Engineer: The target is the GOLD domain of Arabidopsis thaliana Patellin-4: NETVSEVVVKPGSSETIEIPAPETEGTLVWDIAVLGWEVNYKEEFVPTEEGAYTVIVQKVKKMGANEGPIRNSFKNSQAGKIVLTVDNVSGKKKKVLYRYRT

The starting binder is a nanobody: EVQLVESGGGLVQPGRSLTLSCAASGFTSGITYTGWYRQAPGKQRELVAAIFGNYPLYADSVKGRFTISRDNAKNSIYLQMNSLRPEDTALYYCAARENSTNKLYWGQGTQVTVSS

Backbone model:
């Protein structure tokens, strides 16, 4: 039973959602939906260790209005966080719903 | 073969109710997401209601009037549409995500027309 969170992204703005992975090994699973989409969307894993390289999980993609919700996962080999970025390139406010488990 | 088959659409007067049904078959690894979408003439397809995990969610335009539910024993997803308005006129699609492939599947749609 995972709690659904909501974030609003204003027109022309970008918001990030951070999913912590504090353990050195684990599997992160998330679900995300943007009502109406029409946004640029990407997923990255950002290690905690200074100097470690960011891992591209999902390359930036223009999400059309008819996209379904996204479910993805990442098996981390070091502590860090998953960073989901929603870039609202539309002229309308976008409501983002997400949930995760670690 | 994975299939989603919608039913229950039709022509109704404003203020009336309809129940849409979606029969799912072939999802042998289970379903991780279900939702109802609609597409009105000249508009883009939009999410109407979904079950996101165990959490139902609704577009602002239908909140309080529509209710999504799922019967796992029957592999069916329902959309109860109350207090229907002409603006609800659209082709309604059922969508479901298969667990093992993480693929989102779509039905062929069922037409709902709300008019006098």
């Amino acid at each position: 039973n995972e709690t659904v969170s909501e974030v609003v992204v204003k027109p022309g703005s970008s918001e990030t959602i951070e999913i912590p992975a504090p353990e050195t090994e684990g599997t992160l699973v998330w679900d995300i939906a943007v009502l109406g989409w029409e946004v640029n969307y990407k997923e990255e894993f950002v290690p905690t260790e200074e100097g470690a390289y960011t891992v591209i999980v999902q390359k930036v993609k223009k999400m059309g209005a008819n996209e379904g919700p996204i479910r993805n996962s990442f098996k981390n080999s070091q502590a860090g966080k998953i960073v989901l970025t929603v870039d609202n390139v539309s002229g309308k406010k976008k409501k983002v719903l997400y949930r995760y488990r670690t | 073969e994975v299939q989603l088959v919608e039913s229950g659409g039709g022509l109704v007067q404003p203020g009336r109710s309809l129940t849409l049904s979606c029969a799912a078959s072939g999802f042998t690894s289970g379903i991780t997401y279900t939702g109802w979408y609609r597409q009105a003439p000249g508009k883009q397809r939009e999410l109407v209601a979904a079950i996101f995990g165990n959490y139902p969610l609704y577009a602002d335009s239908v909140k309080g009037r529509f209710t999504i539910s799922r019967d796992n024993a029957k592999n069916s997803i329902y959309l109860q549409m109350n207090s229907l308005r002409p603006e609800d006129t659209a082709l309604y699609y059922c969508a479901a995500r298969e667990n093992s492939t993480n693929k989102l599947y779509w039905g062929q749609g069922t037409q709902v027309t709300v008019s006098s």

How does it sit?

Analyst: All structures and outcomes here are computed predictions, untested by experiment. Numbering is sequential along each chain, with no antibody scheme. In CDR2, binder F52 lies across target V4, D31, I32, L97, Y98 and R99, flanked by binder Y55 and L57. CDR1 touches target P69, and CDR3 hydrogen-bonds to the target backbone at P69 and R71. Framework R45 and L47 meet target N66 and L35, respectively.

Engineer: What does the binder mutation N102R do?

Analyst: N102, in CDR3, rests against target R71 and hydrogen-bonds to its backbone. The mutation is predicted to be probably damaging, so the parent stays. The design has no reliable pose, though repulsion between the arginines is plausible.

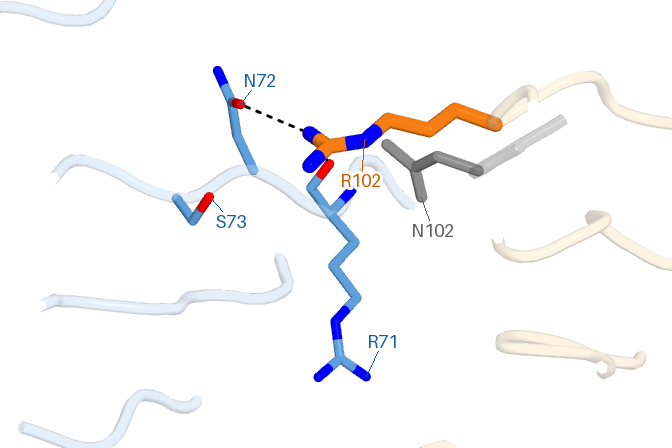
N102R near target R71, N72 and S73, with the old side chain gray, the new one orange and target residues blue. Only one of the repeated predictions is pictured each time, with dashes for its possible hydrogen bonds; the description keeps to bonds found in a majority of the models.

Engineer: And Y55F/N102D?

Analyst: Y55 touches target V4, while N102 holds target R71. The pair is predicted to be tolerated, without gain, and is not kept. F55 reaches target V4 and L97, but D102 only grazes R71. New hydrogen bonds, from binder Y37 to the target E67 backbone and from the binder N99 backbone to target R71, may compensate.

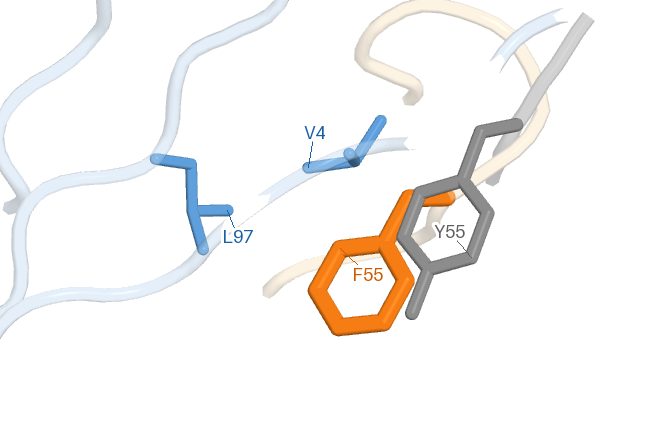
Y55F with target V4 and L97.

Engineer: What about F52N/N54E/R97S?

Analyst: F52 covers the strand patch around target Y98, N54 has no steady partner, and binder R97 touches target P69 and bonds to its backbone. This design is predicted to destabilize the complex severely and is dropped. No dependable pose emerges. Removing both a broad aromatic contact and a hydrogen bond could explain that, but the mutations cannot be judged separately.

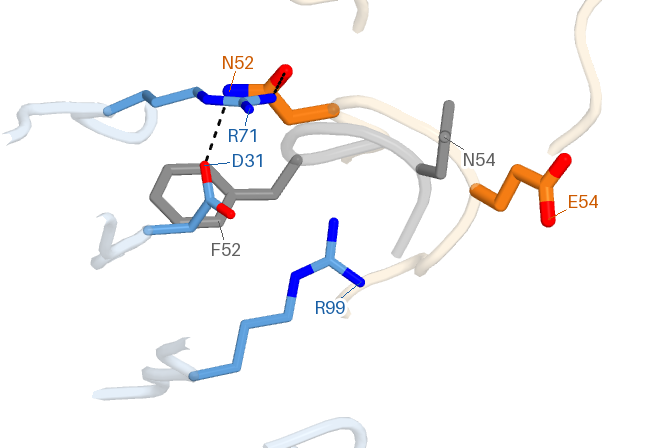
F52N/N54E near target D31, R71 and R99, with the old binder laid onto the new pose.

Engineer: How does Y33V/G53E/Y55W fare?

Analyst: Y33, in CDR1, leans on target P69, G53 brushes target R99, and Y55 meets target V4. The modelled interface is about as good as before, and the parent remains. V33 keeps P69, E53 forms salt bridges with target R71 and R99, and W55 spreads over target V4, L97, Y98 and R99. Binder F52, however, loses target V4, I32 and Y98, so the new contacts may partly just replace old ones.

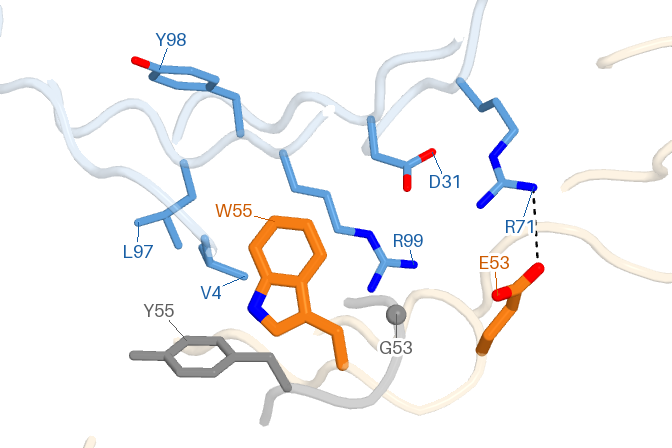
G53E/Y55W with target V4, D31, R71, L97, Y98 and R99.

Engineer: And Y33M/N102L?

Analyst: The old residues contact target P69 and R71, respectively. Expected affinity is essentially unchanged, and neither mutation is retained. M33 has no steady contact, while L102 trades the backbone bond for packing against target I70. Binder Y37 gains contacts with target E67 and G68, perhaps offsetting the losses.

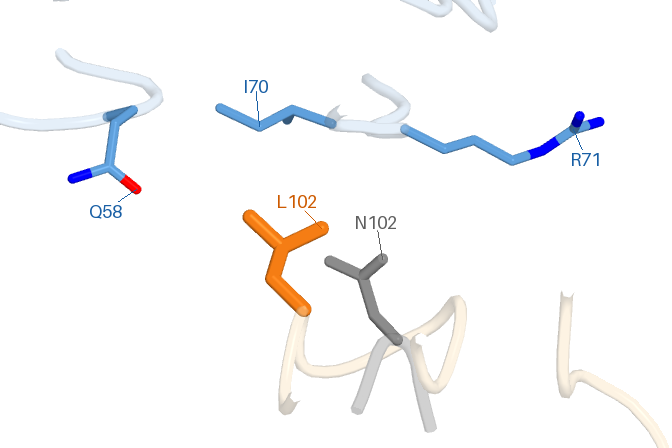
N102L near target Q58, I70 and R71, with the old binder superimposed on the new pose.

Engineer: What happens with F52I?

Analyst: F52 spans the target surface from D31 and I32 to L97, Y98 and R99, and reaches V4. The mutation is expected to reduce affinity, so phenylalanine stays. The design cannot be placed reliably. Isoleucine is also hydrophobic, which suggests that this patch favors the breadth of a flat ring.

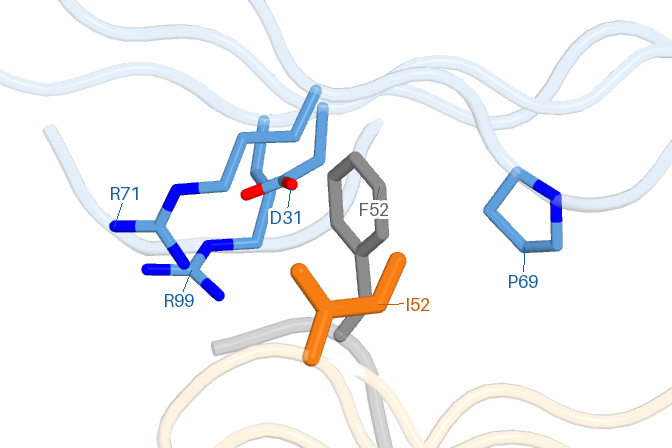
F52I near target D31, P69, R71 and R99, with the old binder overlaid on the new pose.

Engineer: And Y55V?

Analyst: Y55 lies against target V4. Valine is predicted to be tolerated but no better, leaving the parent in place. It still touches V4, so that contact apparently needs no ring. Elsewhere, binder N102 loses its bond to the target R71 backbone.

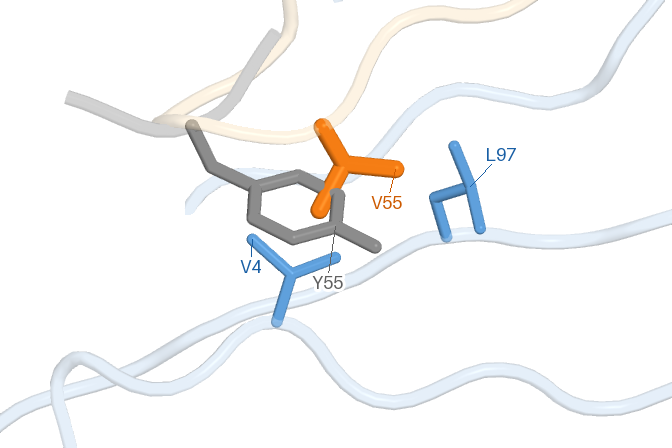
Y55V beside target V4 and L97.

Engineer: What does N102K do?

Analyst: It replaces the asparagine bonded to the backbone of target R71. The modelled interface deteriorates, and the mutation is discarded. Without a trustworthy pose the cause is uncertain, but as with arginine, a long, positive side chain may sit poorly beside R71.

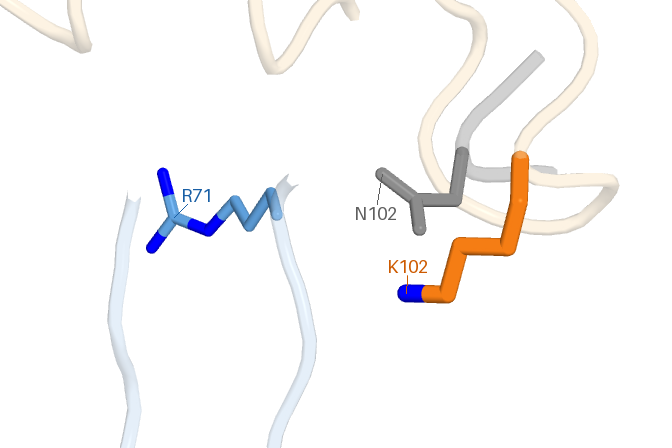
N102K beside target R71.

Engineer: How about R97K/N99D/S100G?

Analyst: All are in CDR3. R97 contacts target P69 and bonds to its backbone, whereas N99 and S100 have no steady partners. The combination is predicted to be advantageous and becomes the parent. K97 preserves both interactions with P69, G100 stays uninvolved, and binder D99 forms a salt bridge with target R71. That charge pairing is the likeliest reason, although no design isolates it.

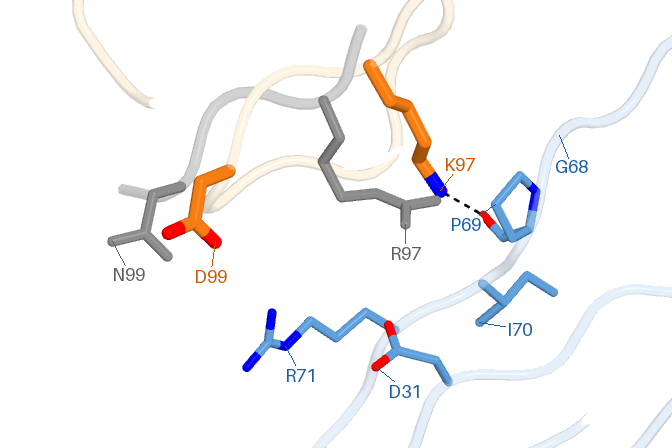
R97K/N99D with target D31, G68, P69, I70 and R71.

Engineer: What does T32D/G53V do on that parent?

Analyst: T32, in CDR1, has no lasting contact, and G53, in CDR2, only skims target R99. The modelled interface improves greatly, and both mutations carry forward. Binder D32 forms a salt bridge with target R99, despite lying near the like-charged target D31. V53 packs against target V4 and R99, and binder D99 now pairs with that arginine too. Charge pairing and added nonpolar packing probably contribute, in unknown shares.

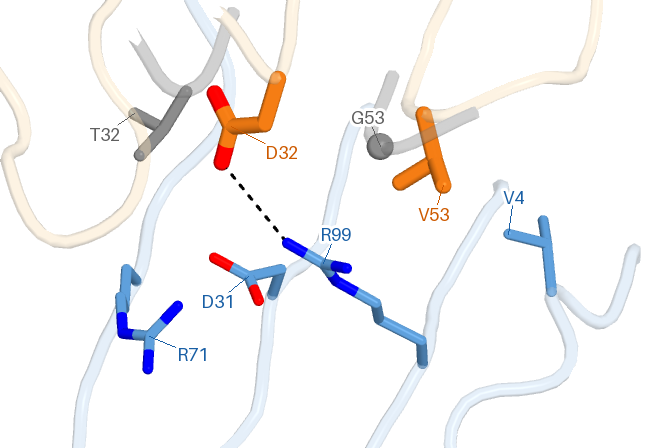
T32D/G53V with target V4, D31, R71 and R99.

Engineer: And N102E?

Analyst: N102 still touches target R71 and bonds to its backbone. Glutamate is predicted to be strongly damaging and is rejected. E102 hardly reaches R71, while binder L57 loses target L35 and binder W106 loses target N66. Opposite charge is evidently not enough here. The lost bond may matter, and the earlier aspartate and leucine designs may have masked its loss through new contacts, but they also had companion mutations and a different parent.

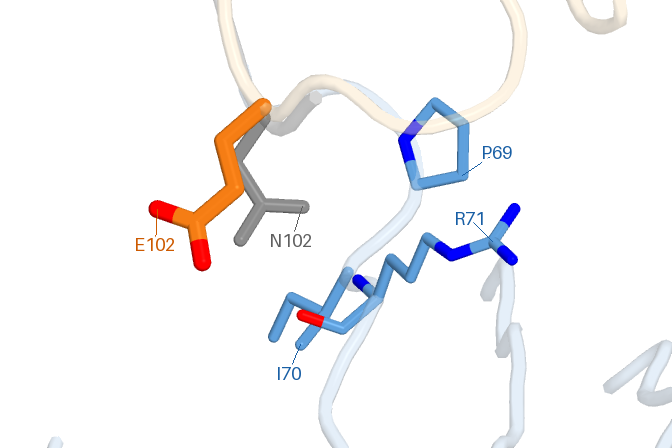
N102E with target P69, I70 and R71.

Engineer: What about F52T/V53W?

Analyst: In this parent, F52 covers target V4, D31, A33, P69, L97 and Y98, and V53 touches target V4 and R99. The pair is predicted to destabilize the complex, so the parent stands. T52 retains only L97, while W53 takes over much of the patch. Together with F52I, this suggests that the ring serves best at position 52 and that a bulky neighbor is no substitute.

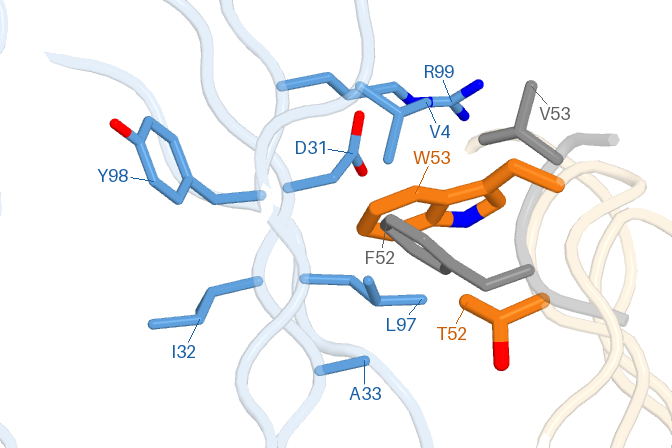
F52T/V53W with target V4, D31, I32, A33, L97, Y98 and R99.

Engineer: How does Y55V fare on the current parent?

Analyst: Here Y55 hydrogen-bonds to target E6 and touches target L97. The mutation is expected to enhance affinity, and this design becomes the parent. V55 gives up the bond but contacts both target V4 and L97. Since the same mutation was neutral earlier, its value depends on context: a compact hydrophobic side chain may fit better once binder V53 shares the patch.

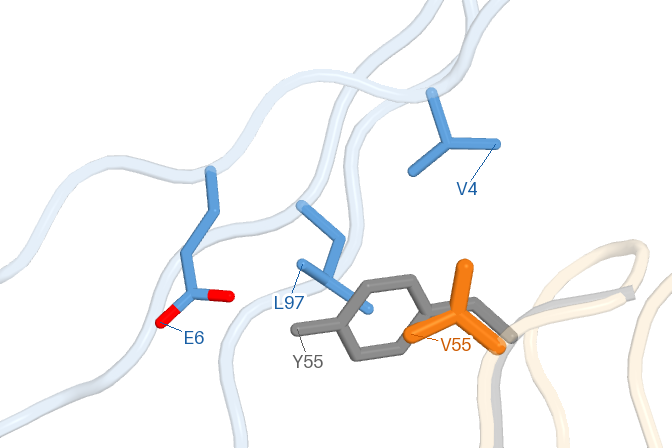
Y55V with target V4, E6 and L97.

Engineer: And K103T?

Analyst: K103, in CDR3, has no steady target contact. Predicted affinity stays about level, and the mutation is not adopted. T103 is likewise unengaged, which probably explains the indifference. Binder W106 loses target N66 at no evident cost.

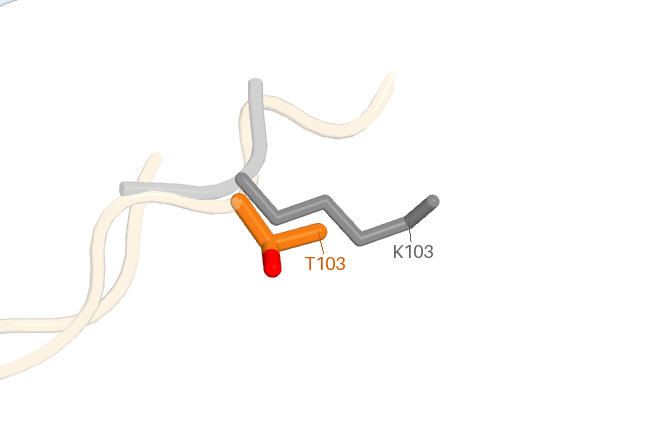
K103T, with no target residue close enough to be drawn.

Engineer: Which design is best overall?

Analyst: The one carrying T32D/G53V/Y55V/R97K/N99D/S100G, whose modelled interface is well defined and greatly improved over the start: EVQLVESGGGLVQPGRSLTLSCAASGFTSGIDYTGWYRQAPGKQRELVAAIFVNVPLYADSVKGRFTISRDNAKNSIYLQMNSLRPEDTALYYCAAKEDGTNKLYWGQGTQVTVSS

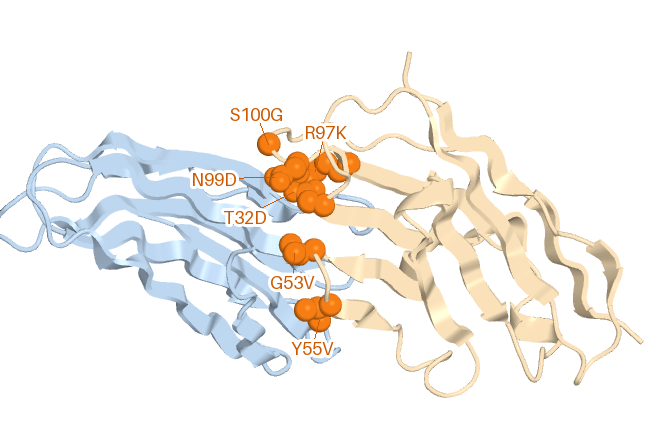
The whole final complex, with the target pale blue, the binder pale orange and side chains that differ from the start as orange spheres.

Engineer: What does this target want from a binder?

Analyst: The predictions favor a hydrophobic CDR2 over the target patch around V4, L97 and Y98, with phenylalanine at binder position 52 and compact valines at 53 and 55. They also favor aspartates at binder 32 and 99, both pairing with target R99 and the latter with target R71 as well, though each arrived alongside other mutations. Binder 97 accepts lysine or arginine against target P69, and asparagine is the safest choice at 102, where it bonds to the target R71 backbone. They argue against removing the ring at 52, shifting that bulk to 53, or placing a long side chain of either charge at 102.